Scientist: The target is TssD, a type VI secretion system tube protein from Algoriphagus.

Target sequence: MSQFILLTLASSRQGNIAGSVVKAGFEGLIEVFSTSHEIAIESSSSSIRSRFRTKHDVFAITKGIDKATVLLYDSLIRSERFSEMRLDCYSTGEDGSLSRFYSVELKDARIASIKQQLADPSLSPISELEVVSFTYGTITWLFADGSLEASGNATLLN

Starting minibinder: MREFREAFAAAARAEGYSEERIRQGLRQLDNMYDRFLILQGRTEEAFLRKYAGRNIPAFARAFYRLYR

The two are predicted to dock like this:
């Protein structure tokens, strides 16, 4: 049983930013190997109002170098805001069917950084990777196709 | 794929990983394989040519750095 993370990404300038996924029904999505993200309560302030503020770290994804790579670098250089950014997490059944169980939607996302690792396969056989970090205005979490939902605003970004 | 899984496990054991970490690593390797076939539309032959046809101990070391 496997878990897959698929990214839908679009901007008004580029439209849909296609990745290399070829599975029927998911063509052109961006394959994501893992995510890294933290939101923490900022405490210790003497001010009552700042006592419960949240700190939103960047939302980082790890992906392979694929069709989207060049377009993402272009978006970084132009400080482009994405009109759509959604990650969908699927689990596979024993028959190979895909079931979406978790989603993350980021509104007003921008790329903050790309860190690429490309090396000789004999030195690092798993080396065609990049970490893409995003800032965002709003984050929404969805479970069970949206039956459970929550949202948060990144106060430092807007 | 069976022979590659066995060679991977042997390399991980030689690096000093516990049997539980090796079992976990095999699950992650299978996930990587499934992504290669299902999402990328590639073949088992292509997967093995890319990862199993070279230095398997080096692959195992890189793999565990990625999936700490």
């Amino acid at each position: 049983m496997s878990q897959f993370i698929l990214l839908t990404l679009a901007s008004s300038r580029q439209g849909n930013i296609a990745g290399s996924v070829v599975k029927a029904g998911f063509e052109g999505l961006i394959e994501v190997f893992s995510t890294s993200h933290e939101i923490a309560i900022e405490s210790s302030s003497s001010s009552i109002r700042s006592r419960f503020r949240t700190k939103h770290d960047v939302f980082a994804i790890t992906k392979g170098i694929d069709k989207a790579t060049v377009l993402l670098y272009d978006s970084l250089i132009r400080s482009e805001r994405f009109s759509e950014m959604r990650l969908d997490c699927y689990s596979t059944g024993e028959d190979g069917s895909l079931s979406r169980f978790y989603s993350v939607e980021l509104k007003d996302a921008r790329i903050a950084s790309i860190k690429q690792q490309l090396a000789d396969p004999s030195l690092s056989p798993i080396s065609e990777l990049e970490v893409v970090s995003f800032t965002y205005g709003t984050i929404t979490w969805l479970f069970a196709d949206g039956s459970l939902e929550a949202s948060g605003n990144a106060t430092l970004l807007n | 794929m069976r022979e590659f899984r066995e060679a991977f496990a042997a390399a991980a054991r030689a690096e000093g990983y516990s049997e539980e970490r090796i079992r976990q690593g095999l699950r992650q390797l299978d996930n990587m394989y499934d992504r290669f076939l299902i999402l990328q539309g590639r073949t088992e032959e292509a997967f093995l040519r890319k990862y199993a046809g070279r230095n398997i101990p080096a692959f195992a070391r890189a793999f565990y750095r990625l999936y700490r």

Colleague: Everything said here about structures and binding comes from computational prediction, not measurement.

Scientist: What does Asp34Glu/Ala58Glu do to the starting binder?

Colleague: The modelled interaction gets much weaker, and the variant has no reliable placement on the target. Asp34, in the binder's second helix, hydrogen bonds to target Ser2 and lies against Ser2 and Phe4. Ala58, in the fourth helix, just grazes target Pro125. Glutamate may overshoot the serine at one site or crowd the proline with a charge at the other. The starting design remains the parent, the best design so far.

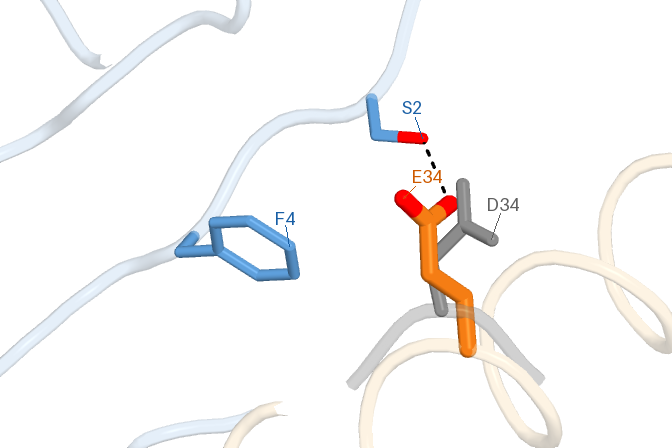
Asp34Glu near target Ser2 and Phe4, with the old side chain gray, the new one orange and target residues blue. Each close-up shows one of several predicted models, with close polar atoms joined by dashes; only those that persist from model to model count as bonds in the text.

Scientist: What about Asn55Thr?

Colleague: It weakens the modelled interaction and is not kept. Neither asparagine nor threonine at this fourth-helix position makes a consistent contact with the target, so the contacts don't explain the loss.

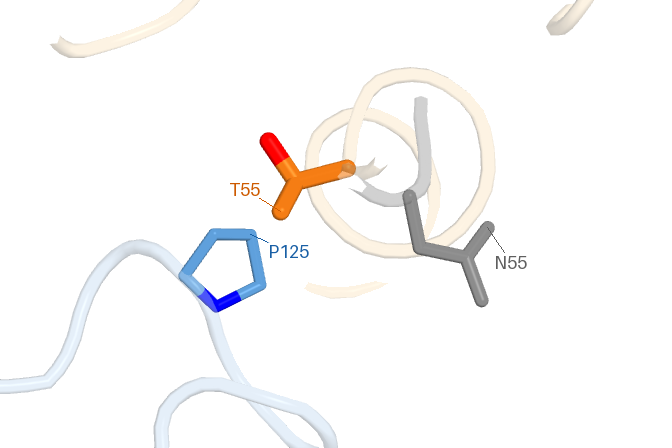
Asn55Thr shown with target Pro125.

Scientist: How does Gln40His/Tyr51Arg fare?

Colleague: The modelled interaction is far weaker, with no dependable pose, so the parent stays. Gln40, in the binder's second helix, hydrogen bonds to target Glu31, and a shorter, stiffer histidine might not reproduce that bond. Tyr51, in the third helix, brushes target Pro125, where arginine would replace an aromatic ring with a charged chain. Either could be responsible.

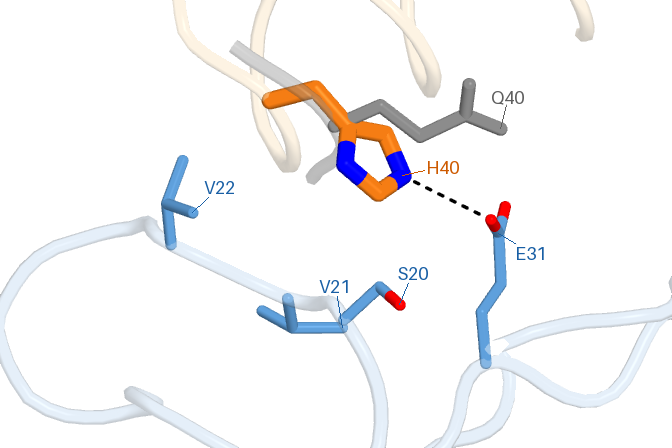
Gln40His with target Ser20, Val21, Val22 and Glu31.

Scientist: And Asn31Thr/Ala62Leu?

Colleague: This pair makes the modelled interaction much weaker, and no credible pose emerges. Asn31, in the binder's second helix, hydrogen bonds to target Ser2 and the backbone of Gln3, which threonine may be too short to reach. Ala62, in the fourth helix, lightly touches target Pro125 and Ile126, and leucine adds considerable bulk there. Neither substitution is kept.

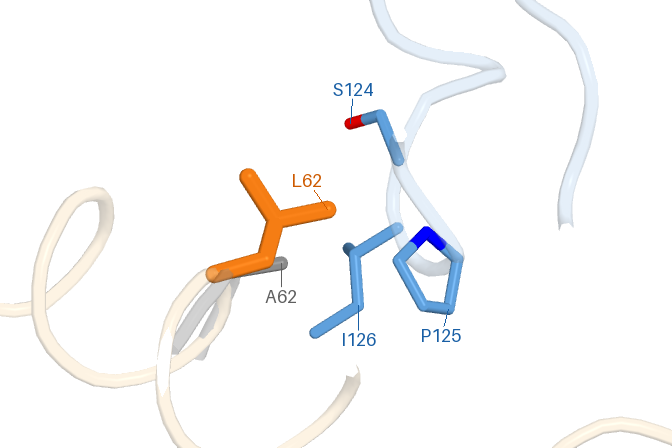
Ala62Leu near target Ser124, Pro125 and Ile126, with the variant laid onto the parent's pose.

Scientist: What happens with Ala62Leu alone?

Colleague: The modelled interaction gets weaker, though less severely than with the pair, and the parent is unchanged. The pose is again uncertain. Leucine might seem a natural partner for target Pro125 and Ile126, but I infer that it fits less well than alanine's methyl group. The comparison also suggests that Asn31Thr adds a cost of its own.

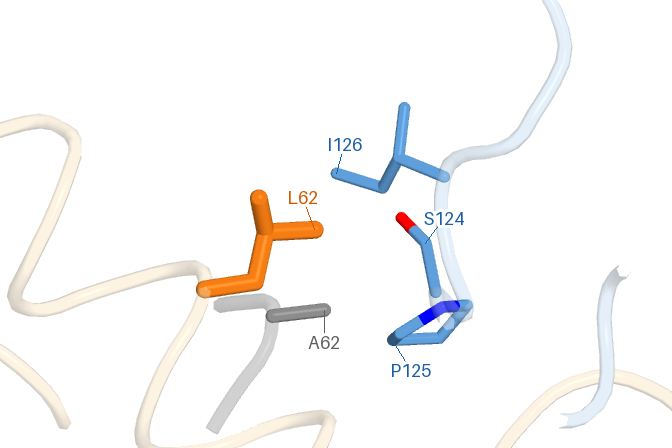
Ala62Leu beside target Ser124, Pro125 and Ile126.

Scientist: What comes of Met32Trp/Asn55Thr?

Colleague: The modelled interaction gets stronger, and this variant becomes the parent. Met32, in the binder's second helix, only grazes target Ile126, whereas tryptophan rests against both Phe33 and Ile126. Thr55 now brushes target Pro125 and binder Tyr51 settles against that proline, although binder Leu66 loses its packing with target Leu129.

Scientist: Can you tell which substitution helps?

Colleague: Asn55Thr alone is unfavorable, which points to the tryptophan. Its broad ring plausibly bridges two hydrophobic target residues that methionine fails to span. Thr55 might still contribute in its company.

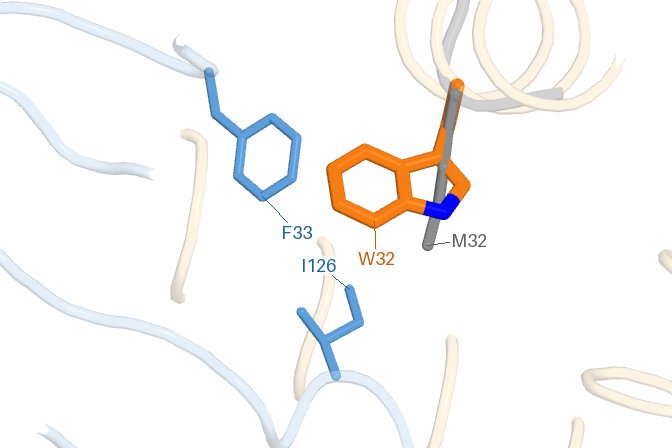
Met32Trp with target Phe33 and Ile126.

Scientist: Where does Asp30Val/Leu39Tyr take that parent?

Colleague: To a much weaker modelled interaction with no trustworthy pose, so the pair is dropped. Both sites are in the binder's second helix. Asp30 has only a glancing contact with target Ser2, while Leu39 nestles against Phe4, Val21 and Glu31 and forms a backbone-to-backbone hydrogen bond with Val22. I suspect that tyrosine suits this spot poorly, but the valine's effect can't be separated out.

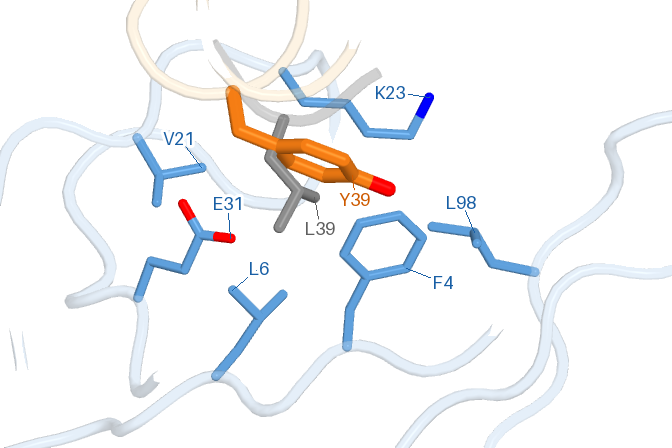
Leu39Tyr among target Phe4, Leu6, Val21, Lys23, Glu31 and Leu98.

Scientist: What is the result for Asn31Gln/Phe59Tyr?

Colleague: The modelled interaction weakens sharply, the placement becomes uncertain, and the parent stands. Binder Asn31 sits against target Ser2 and hydrogen bonds to the Gln3 backbone. Glutamine keeps the amide but carries it one carbon farther out. Phe59, in the fourth helix, covers target Pro125 and Ile126, and tyrosine brings a hydroxyl to that nonpolar contact. Both changes look conservative, yet either could spoil a close fit.

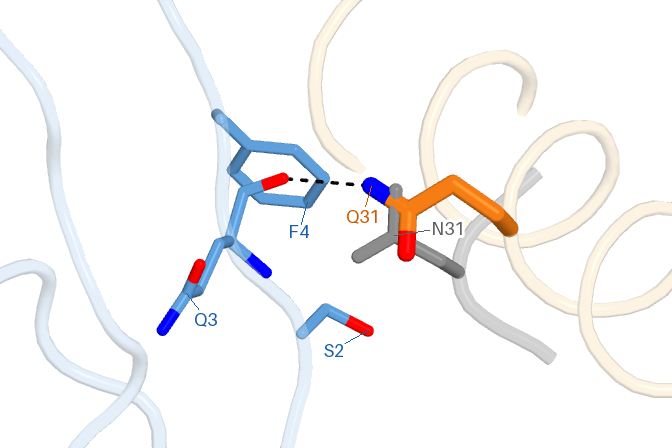
Asn31Gln near target Ser2, Gln3 and Phe4.

Scientist: How about Tyr51Pro/Phe63Met?

Colleague: That gives a far weaker modelled interaction, without a reliable pose, and is set aside. Binder Tyr51 leans on target Pro125. Proline removes the aromatic ring and lacks the backbone NH that helices rely on, so it may also distort the third helix. Phe63, in the fourth helix, meets target Ile126. Methionine is still hydrophobic, and its own effect is unclear beside such a drastic change.

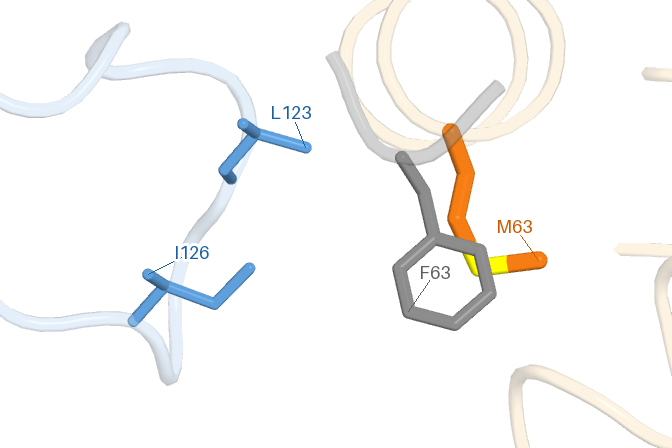
Phe63Met with target Leu123 and Ile126.

Scientist: What does Trp32Met/Thr55Gln do?

Colleague: The modelled interaction gets weaker, so the parent keeps Trp32 and Thr55. Methionine holds on to target Ile126 but loses Phe33, and Gln55 skims target Ser122 where threonine skimmed Pro125. This fits the idea that tryptophan is useful because it spans two residues, although the glutamine may share in the loss.

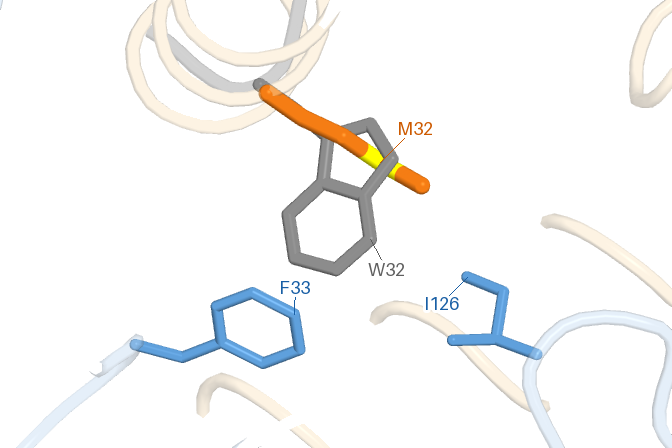
Trp32Met beside target Phe33 and Ile126.

Scientist: And Leu39Ile?

Colleague: The modelled interaction becomes much weaker, and leucine stays. Isoleucine meets the same target residues, Phe4, Val21 and Glu31, and keeps the backbone hydrogen bond to Val22. Binder Lys50 even gains a salt bridge with target Glu128, so the contacts don't account for the drop. Isoleucine branches closer to the backbone, which may suit the helix or the local packing less well. With the tyrosine variant, this suggests that shape matters here as well as hydrophobicity.

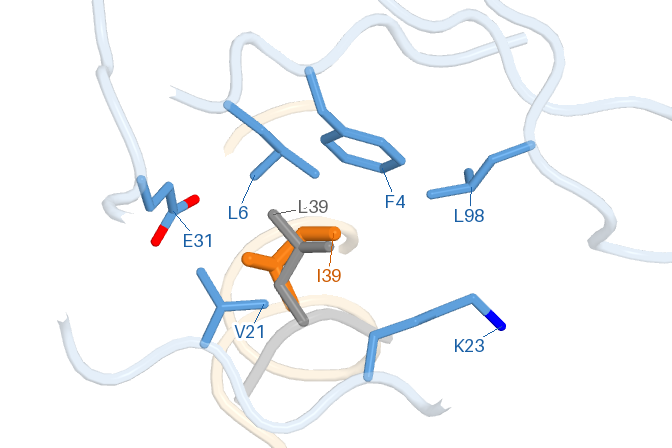
Leu39Ile among target Phe4, Leu6, Val21, Lys23, Glu31 and Leu98.

Scientist: How does Arg35Lys/Ala62Thr compare with the parent?

Colleague: Its modelled interaction is much weaker, and it is not carried forward. Arg35, in the binder's second helix, lies against target Phe4, Glu31 and Phe33 and forms a salt bridge with Glu31. Lysine keeps the charge but loses both the salt bridge and the Phe33 contact, perhaps because it lacks arginine's flat, far-reaching guanidinium group. Thr62 gains a hydrogen bond to target Ser124 and packs against Ile126, but the pair still loses. The lysine is a plausible cause, though the extra bulk at position 62 could also hurt.

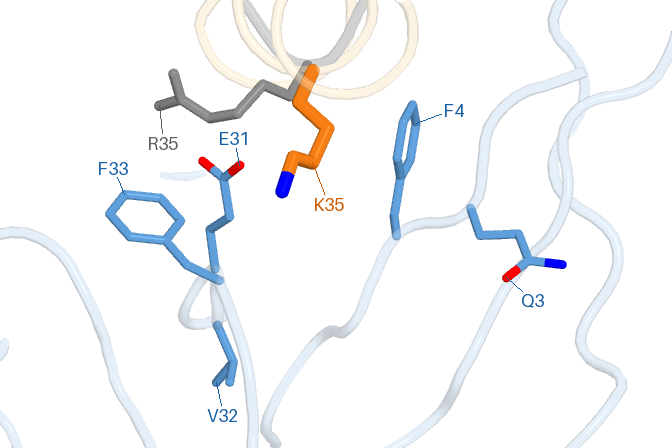
Arg35Lys with target Gln3, Phe4, Glu31, Val32 and Phe33.

Scientist: What about Phe59Ala/Phe63Tyr?

Colleague: There the modelled interaction gets far weaker and no convincing pose remains, so the parent is retained. Alanine strips away the ring that binder Phe59 lays over target Pro125 and Ile126, while Tyr63 adds a polar hydroxyl to the other ring touching Ile126. Both could erode the same hydrophobic contact, and their shares are unknown.

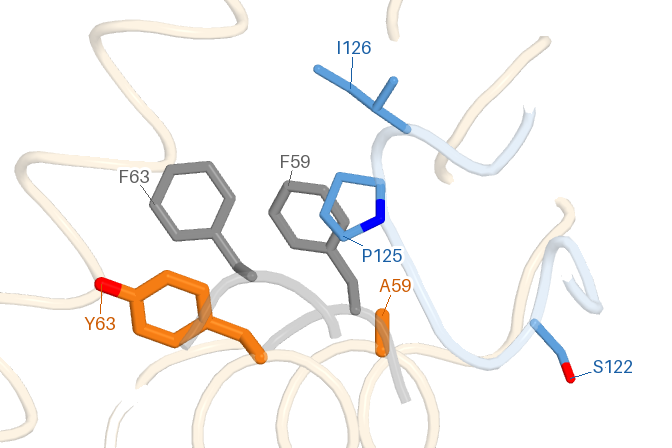
Phe59Ala and Phe63Tyr near target Ser122, Pro125 and Ile126.

Scientist: What happens with Ala58Thr/Phe63Ile?

Colleague: The pair strengthens the modelled interaction and becomes the new parent. In the previous parent, binder Ala58 rests on target Pro125, whereas threonine makes only light contact with Leu123 and Pro125. Ile63 packs against target Ile126, as phenylalanine did. The contacts offer no clear reason for the gain, and neither substitution can take the credit alone. Still, position 63 apparently needs no aromatic ring, and a compact aliphatic side chain can serve.

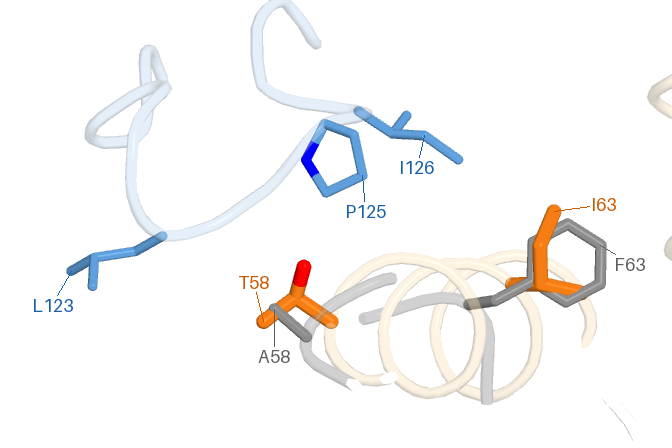
Ala58Thr and Phe63Ile with target Leu123, Pro125 and Ile126.

Scientist: And Arg54Asp?

Colleague: The modelled interaction gets stronger, so Asp54 joins the parent. Arg54, in the loop before the binder's fourth helix, just grazes target Ser122, and aspartate has no persistent target contact. Neighboring Thr55, however, now packs against target Pro125. The benefit may be indirect: aspartate often stabilizes the start of a helix, and that could help seat the threonine.

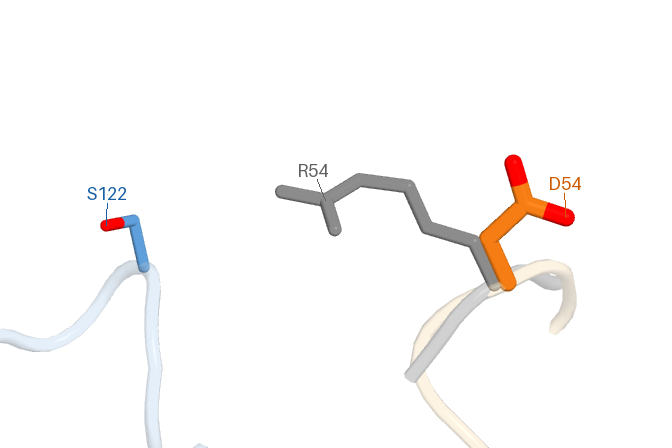
Arg54Asp shown with target Ser122.

Scientist: What does Asp34Asn/Ala62Val give?

Colleague: A much weaker modelled interaction, so both substitutions are discarded. Binder Asn34 keeps the hydrogen bond to target Ser2 but loses aspartate's charge and its packing against Ser2 and Phe4. Val62 meets target Ile126 as alanine does, and binder Thr58 gains packing with target Ser124 and Pro125, without rescuing the variant. The lost Phe4 contact or the larger side chain at 62 could be the cause.

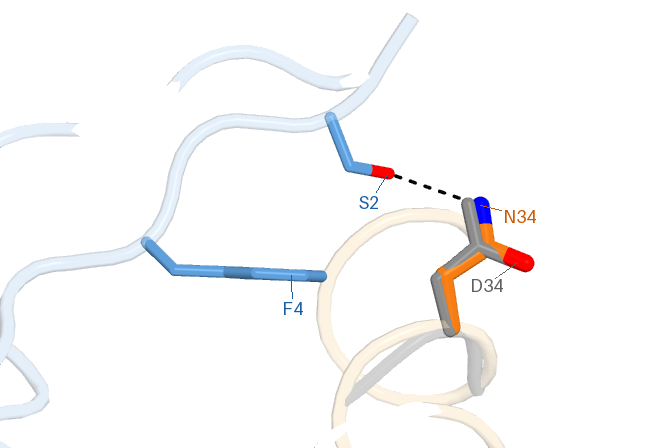
Asp34Asn beside target Ser2 and Phe4.

Scientist: Which design is best overall?

Colleague: The one carrying Met32Trp/Arg54Asp/Asn55Thr/Ala58Thr/Phe63Ile. Its modelled interaction is much stronger than the starting design's, and its interface is predicted with confidence.

Final sequence: MREFREAFAAAARAEGYSEERIRQGLRQLDNWYDRFLILQGRTEEAFLRKYAGDTIPTFARAIYRLYR

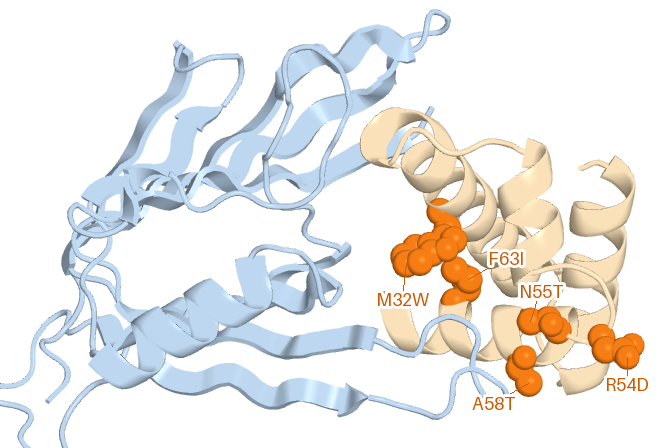
The whole final complex, with the target pale blue, the binder pale orange and side chains that differ from the start as orange spheres.

Scientist: So what does this target want from a binder?

Colleague: The predictions favor covering two patches. On the target strands around Ser2, Phe4 and Glu31, they favor precisely shaped side chains from the binder's second helix. Asn31 and Asp34 supply short polar groups for the Gln3 backbone and Ser2, while Arg35 and Gln40 engage Glu31. Ile38 lies against Phe4 and Lys23, and Leu39 fits against Phe4, Leu6 and Val21 with its backbone bonded to Val22.

Around the target's Pro125 and Ile126 loop, they favor largely nonpolar packing. A large aromatic, binder Trp32, links Ile126 to Phe33. Tyr51, Thr55 and Phe59 cover Pro125, with Phe59, a small Ala62 and an aliphatic Ile63 against Ile126, and Leu66 reaches Phe33 and Leu129. Just outside the contact, aspartate is preferred to arginine at binder position 54.

Scientist: And what should a designer avoid?

Colleague: The predictions most directly disfavor isoleucine at binder position 39 and leucine at 62. Variants that alter Asn31, Asp34, Arg35, Gln40, Tyr51 or Phe59 also fare badly, though each carries a second substitution. Look-alike replacements deserve caution on this target, since keeping a charge, a hydrogen bond or even the same neighbors does not ensure that the modelled interaction stays as strong.